Scientist: The surface this binder covers is a long, largely hydrophobic strip running along the helices of an ESAT-6-like protein from Mycobacteroides. Our minibinder lays two helices against it.

The target is: MADGTLKVSPELLQRGARALQEQQRTMSEALDGINTRYEQLRDVWTGPTATGTTEQWESLRKTLSTHVSQLEEHAKNLVQTAETHAAQEDTSKENITATAEQLA

The starting binder is: SDAEKARRILLKIKSILEKAKKGMGKFFRLLAIPKRDAEEAGDEEMLRIVNEMIPLAEEIDEELDEMLAIVNALL

Backbone model:
Amino acid sequence: MADGTLKVSPELLQRGARALQEQQRTMSEALDGINTRYEQLRDVWTGPTATGTTEQWESLRKTLSTHVSQLEEHAKNLVQTAETHAAQEDTSKENITATAEQLA
Amino acid sequence: SDAEKARRILLKIKSILEKAKKGMGKFFRLLAIPKRDAEEAGDEEMLRIVNEMIPLAEEIDEELDEMLAIVNALL
């Protein structure tokens, strides 16, 4: 069982993190498109049913917008963490090489 | 460690994706209401707007599934 470790290479982690970021960006654009269309719908859809549905939509819109913003933040953090992880691997290899040369 | 931090972030992302999937289910159900009203009223403008929203919602739903697949592959 992986108890707080990853099974994937630093390179695969970086590619996956960037892919998540790209998918999040596409999702954010689609959500913007939905929000725009909802405002158009509000202009033409009236009455008690429309009023009640608008309340439910605004609650859901806020929740979805929050989720998209959180995904953006965490995807950025994942990219940075993956980059730091790869850099630590390179630094460790350099230190091992330098130490071996000094002992010779 | 950075590997442990990355795993914690991936688990947070997974949790958010799962919640967003539930939200999309509710959104599709909410879209049915104005679609029915537009059909009953013969309101072509309202129906057009709803029918443009549906494929955008489907795109979001598909992207959530793809992101879950990526996250699960990295865990």
């Amino acid at each position: 069982m992986a108890d707080g470790t990853l099974k994937v290479s630093p390179e695969l982690l970086q590619r996956g993190a960037r892919a998540l970021q790209e998918q999040q960006r596409t999702m954010s654009e689609a959500l913007d498109g939905i929000n725009t269309r909802y405002e158009q719908l509000r202009d033409v859809w009236t009455g008690p049913t429309a009023t009640g549905t608008t309340e439910q939509w605004e609650s859901l819109r806020k929740t979805l917008s929050t989720h998209v913003s959180q995904l953006e933040e965490h995807a950025k953090n994942l990219v940075q963490t993956a980059e730091t992880h790869a850099a630590q691997e390179d630094t460790s290899k350099e230190n091992i090489t330098a130490t071996a040369e000094q002992l010779a | 460690s950075d590997a442990e931090k990355a795993r914690r972030i991936l688990l947070k992302i997974k949790s958010i994706l799962e919640k967003a999937k539930k939200g999309m289910g509710k959104f599709f159900r909410l879209l049915a209401i104005p679609k029915r009203d537009a059909e009953e009223a013969g309101d072509e403008e309202m129906l057009r707007i709803v029918n443009e929203m549906i494929p955008l919602a489907e795109e979001i739903d598909e992207e959530l599934d793809e992101m879950l697949a990526i996250v699960n592959a990295l865990l």

How should I read the effects of mutating the binder?

Colleague: As predictions. Every structure and every effect on binding here comes from computation, with nothing measured.

Scientist: What happens with I16E, M53V and L74Y?

Colleague: The modelled interface deteriorates sharply, so we keep the start. There, binder I16 lies against target H67, Q70 and L71, binder M53 against target R37 and Y38, and binder L74 among target V8, L12, L13 and G16. The mutant cannot be placed reliably. A partly buried charge or an oversized tyrosine could be responsible.

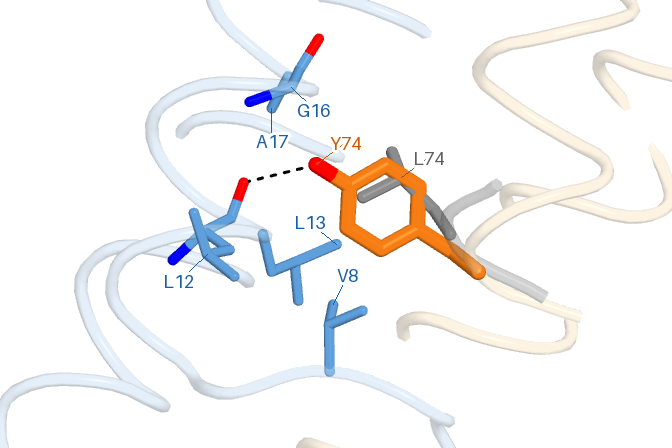
L74Y beside target V8, L12, L13 and G16, with the old side chain gray, the new one orange and target residues blue. Each close-up shows one of several predicted models, with close polar atoms joined by dashes; only those that persist from model to model count as bonds in the text.

Scientist: What about E59K and E66K, on helix 2?

Colleague: They are predicted to stabilize the complex greatly, and this becomes the current lead. Binder K59 rests on target A30, which the glutamate only grazed, while position 66 gives up its hydrogen bond to target Q23. Replacing acids with lysines may suit a target that is acidic overall, though neither forms a salt bridge.

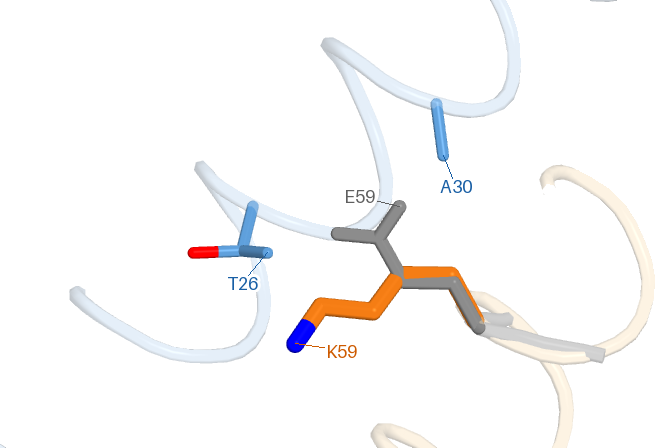
E59K with target T26 and A30.

Scientist: How do K26W and M46Y fare on that background?

Colleague: The modelled interface deteriorates. Binder Y46 keeps methionine's contacts with target L41, V44 and W45 and adds a hydrogen bond to W45. However, binder W26 largely loses the lysine's contact with target L60, and binder I33 leaves target W45 and T53. The larger rings may disturb their neighbours' fit.

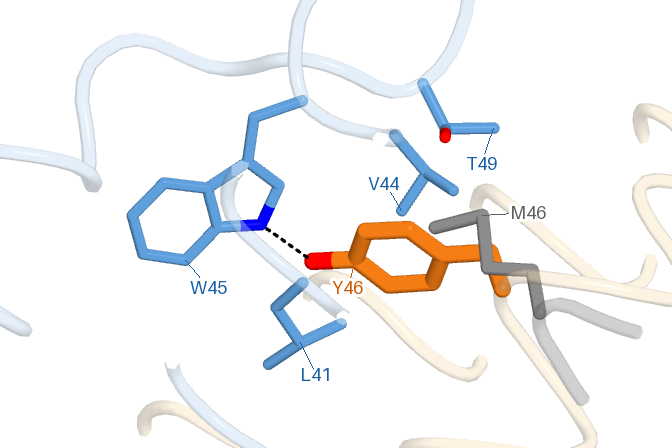
M46Y with target L41, V44, W45 and T49.

Scientist: And A20G, F27L and L56E?

Colleague: Predicted stability is about the same, so the current lead stays. Binder G20 scarcely reaches target H67, and binder L27 keeps target W57 and L60 but loses I34 and L64. Binder E56 trades part of leucine's packing for a salt bridge with target R37, which may compensate.

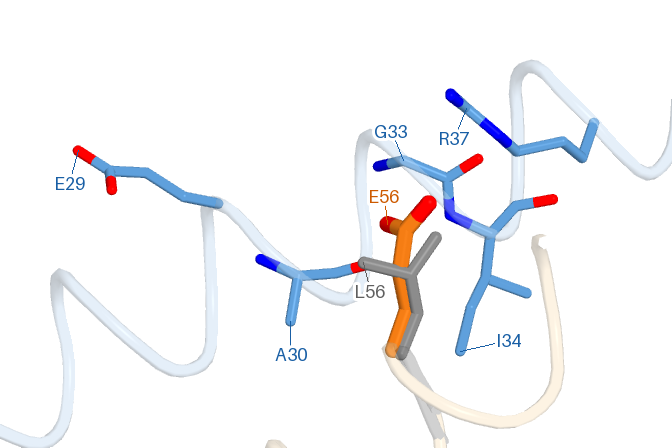
L56E with target A30, G33, I34 and R37.

Scientist: What do K12E, M46L and I60V do?

Colleague: They are predicted to destabilize the complex severely. Binder E12 still touches target H74, binder V60 still meets target M27, A30 and L31, and binder L46 loses target V44. Such modest changes hardly explain the result. Added negative charge or a looser fit around the smaller valine might.

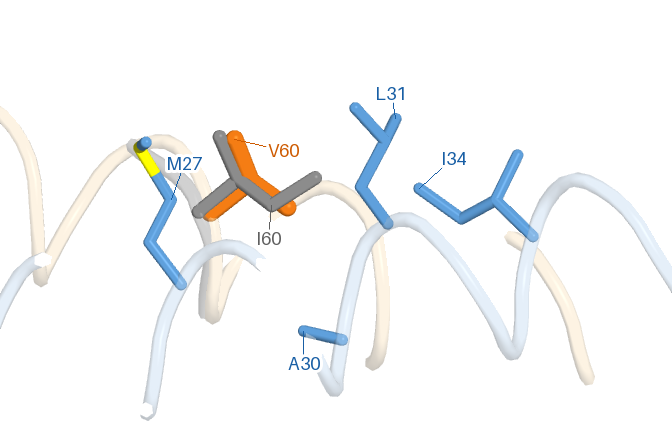
I60V with target M27, A30, L31 and I34.

Scientist: Suppose helix 1 takes E4V, I16N and A20R?

Colleague: The modelled interface holds level. Binder N16 exchanges isoleucine's packing for a hydrogen bond to the backbone of target H67. Binder R20 bonds to that backbone too, while keeping alanine's contact with the histidine, and binder V4 hardly reaches the target. This patch seems to accept polar side chains that find a partner.

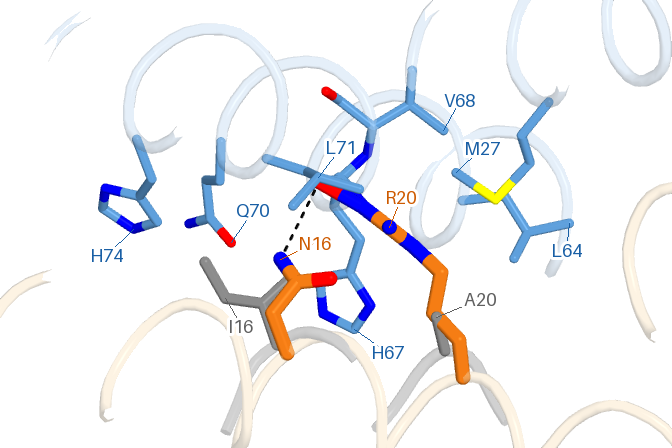
I16N and A20R with target H67, Q70 and L71.

Scientist: How does the trial with I33T, P34W and E63S turn out?

Colleague: There is no clear predicted change. Binder W34 extends proline's contacts with target L41 and W45 to Y38, T53 and W57, hydrogen bonding to T53. Binder T33, though, loses isoleucine's hold on target W45 and T53. Binder S63 bonds to target Q23 but leaves T26. Gains and losses may cancel.

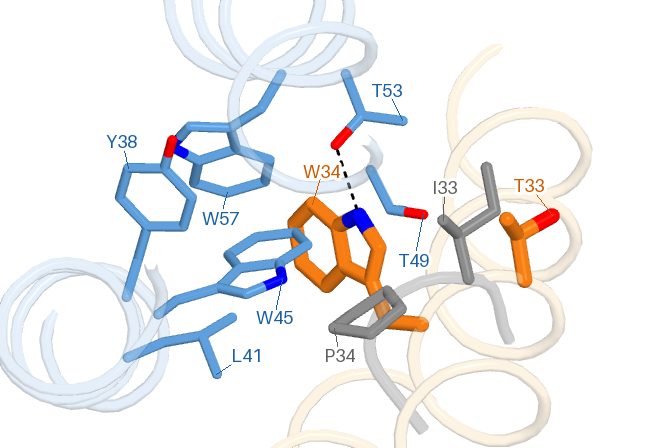
P34W and I33T with target Y38, L41, W45, T53 and W57.

Scientist: What follows from K12D, I49V and K66E?

Colleague: The modelled interface deteriorates badly. Binder D12 slips away from target H74, while binder V49 retains target R37, Q40 and L41. Binder E66 regains its hydrogen bond to target Q23, which does not rescue the design. Turning lysines into acids is again a plausible cause, although the shorter valine could contribute.

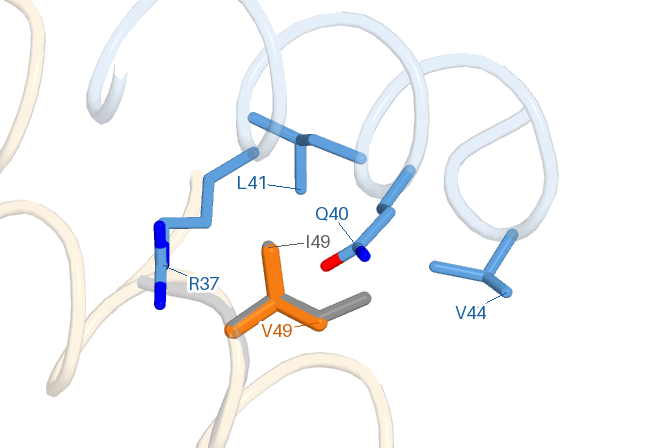
I49V with target R37, Q40, L41 and V44.

Scientist: And V50R with M53S?

Colleague: Predicted stability barely moves. Binder S53 gives up most of methionine's packing against target R37, Y38 and W57, and position 50 goes from brushing target L41 to having no lasting contact. The methionine appears dispensable, making lost bulk at 53 a less likely explanation for the first trial.

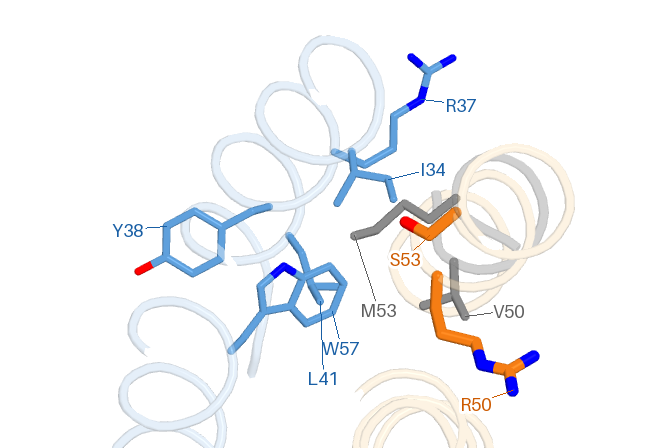
M53S and V50R with target I34, R37, Y38, L41 and W57.

Scientist: What comes of A6L, L31W and I49L?

Colleague: The modelled interface is no better or worse. Binder L6 settles against target L6, L13, T81, A82 and H85, where alanine made little contact. Binder W31 reaches beyond target W57 to Y38, L41 and W45, and binder L49 keeps isoleucine's partners. Losses elsewhere, including binder F27 against target L60, may offset the extra packing.

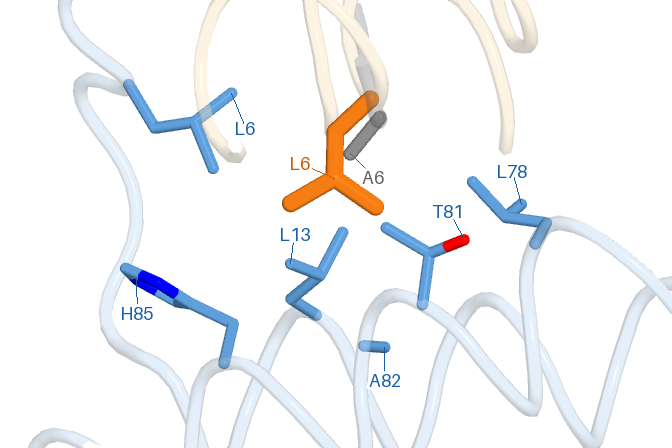
A6L with target L6, L13, T81, A82 and H85.

Scientist: How about L17A, M24V and L30I?

Colleague: The modelled interface improves, and these mutations join the two lysines in the current lead. Binder A17 and V24 draw back from target L71 and L64, respectively, and binder I30 keeps target Q56 and L60 but loses W57. Meanwhile binder I13 gains target L71, and binder M53 gains target I34. Smaller side chains may let the helices settle differently, but no single mutation can take the credit.

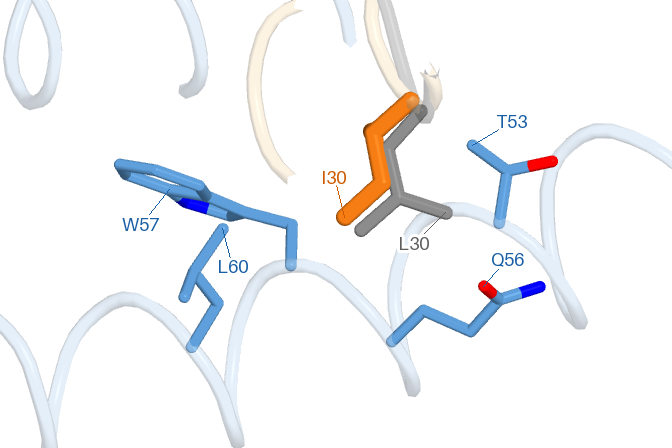
L30I with target T53, Q56, W57 and L60.

Scientist: From there, what do I16R, E63I and L64F do?

Colleague: They leave predicted stability about where it is. Binder R16 keeps the contacts with target H67, Q70 and L71, probably through its long aliphatic stem, and adds a hydrogen bond to H67. Binder I63 covers target Q23, T26 and M27 as glutamate does, and binder F64, like leucine, meets target M27.

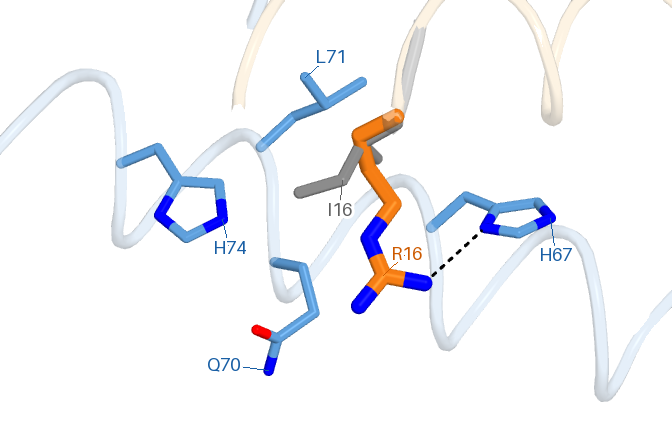
I16R with target H67, Q70, L71 and H74.

Scientist: And I9H with L64Y?

Colleague: The modelled interface comes out much the same. Binder H9 hydrogen bonds to target H74 in place of packing there, and still lies against N77 and L78. Binder Y64 reaches target L71 as well as M27. Binder K5 and K19 lose their contacts, perhaps balancing those additions.

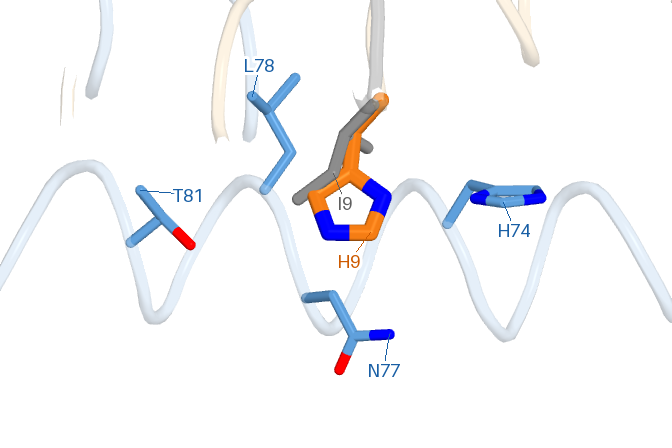
I9H with target H74, N77, L78 and T81.

Scientist: What is the effect of G23Y, I30T and M67W?

Colleague: This set is predicted to destabilize the complex strongly. Binder Y23 reaches target L60, T63 and H67, where glycine offered little, and binder T30 shifts from target Q56 and L60 to W57. Binder W67 keeps methionine's packing partners but loses a backbone hydrogen bond to target Q23. Binder M53 and I60 also shed contacts, so the bulky rings may be wedging the helices away.

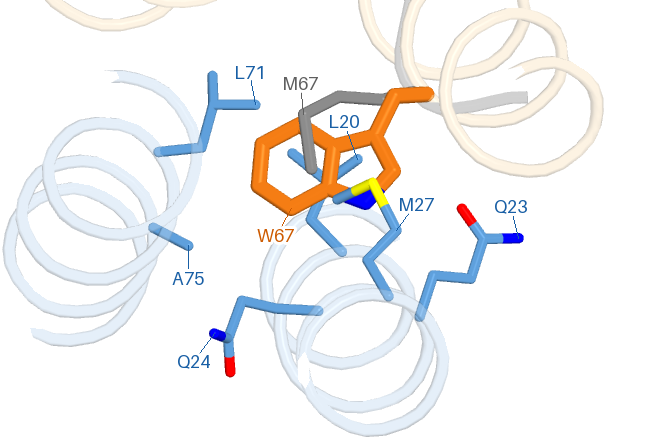
M67W with target L20, Q23, Q24, M27 and L71.

Scientist: Where do R7A, I9E and K59Y leave things?

Colleague: Roughly level in predicted stability. Binder A7 loses most of arginine's contact with target G4 and L6. Binder E9 adds hydrogen bonds to target H74 and N77, and binder Y59 bonds to target T26, which lysine simply rests on. So a loss of positive charge can be tolerated, perhaps when new hydrogen bonds make up for it.

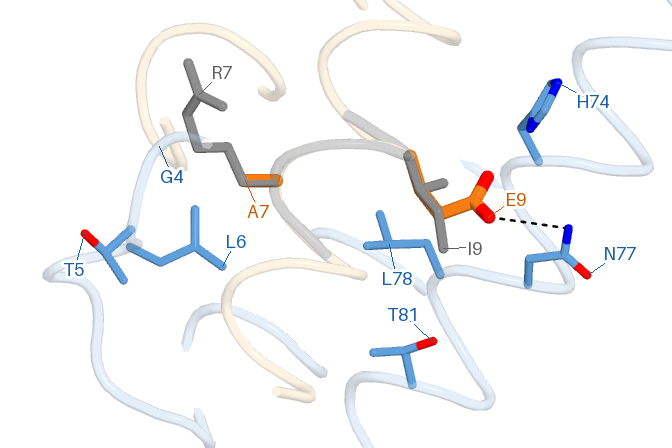
I9E and R7A with target G4, L6, H74, N77 and L78.

Scientist: What about K19G, I30L and P34A?

Colleague: The modelled interface shows no real gain or loss. Binder G19 mostly releases target H67, and binder A34 keeps target W45 but loses L41. Binder L30 picks up target T53 and W57 while leaving L60. Since leucine returns without evident cost, isoleucine at 30 may not be essential to the earlier improvement.

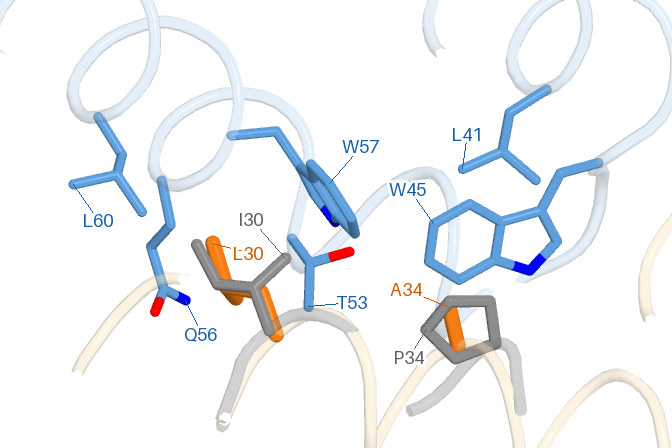
I30L and P34A with target L41, W45, T53, Q56, W57 and L60.

Scientist: How do D37E, A57V and A73I compare?

Colleague: They are predicted to be about neutral. Binder E37 preserves the hydrogen bond to target W45 and, being longer, also leans on W45 and T49. Binder V57 firms up a faint contact with target I34, while position 73 still only skims target V8. The added packing brings no evident benefit.

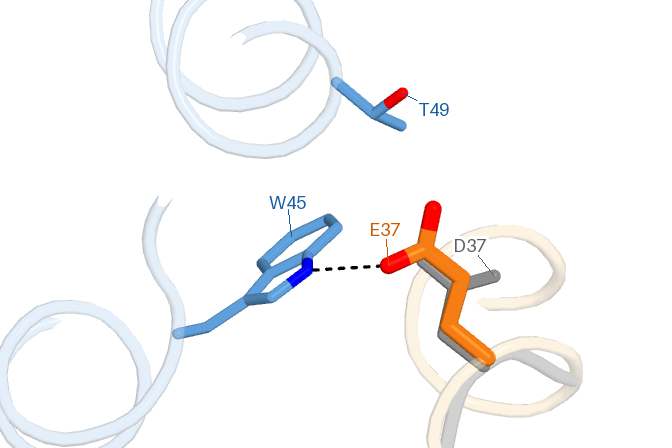
D37E with target W45 and T49.

Scientist: And M53I, L56Q and E63F?

Colleague: The modelled interface deteriorates. Binder I53 keeps target I34, R37 and Y38, but binder F63 loses target Q23. Binder Q56 retains target I34 while giving up leucine's contacts with A30, G33 and R37. Unlike the earlier glutamate, glutamine cannot replace that packing with a salt bridge, which may account for part of the drop.

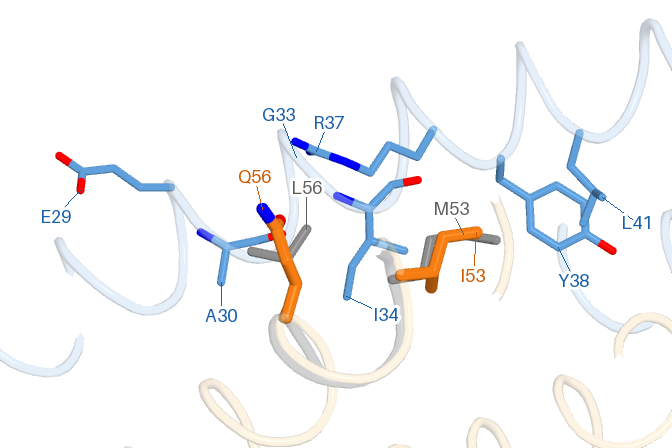
M53I and L56Q with target A30, G33, I34, R37 and Y38.

Scientist: Which design ranks best overall?

Colleague: The one carrying L17A, M24V, L30I, E59K and E66K. Its interface is confidently modelled and ranks far above that of the start.

Its sequence is: SDAEKARRILLKIKSIAEKAKKGVGKFFRILAIPKRDAEEAGDEEMLRIVNEMIPLAEKIDEELDKMLAIVNALL

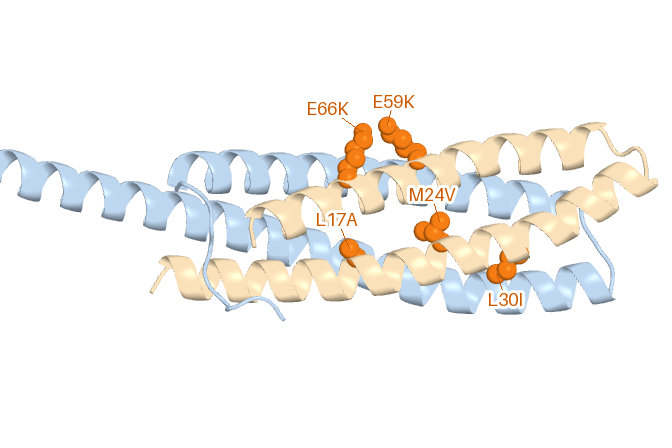
The whole final complex, with the target pale blue, the binder pale orange and side chains that differ from the start as orange spheres.

Scientist: So what does this target want from a binder?

Colleague: The predictions favor a continuous hydrophobic face of mostly medium-sized side chains. On helix 1, binder I9, I13 and I16 cover the target from H67 to L78, and binder F27 and I30 cover the region of target W57 and L60. On helix 2, binder M46, I49, L56, I60, M67, I70 and L74 follow the target from W45 back to V8. Acids have specific partners: binder D37 with target W45, and binder E52 with target R37.

The predictions also favor lysines at binder positions 12, 59 and 66, though 59 accepts tyrosine, and small side chains at 17 and 24. Positions 9, 16 and 56 tolerate polar residues that gain a hydrogen bond or salt bridge. Designs fare worse with acids at 12 and 66, valine at 60, or large aromatic rings at 23, 26, 46, 67 and 74. Those mutations all come in combinations, so their individual blame is inferred, but they are the first things to avoid.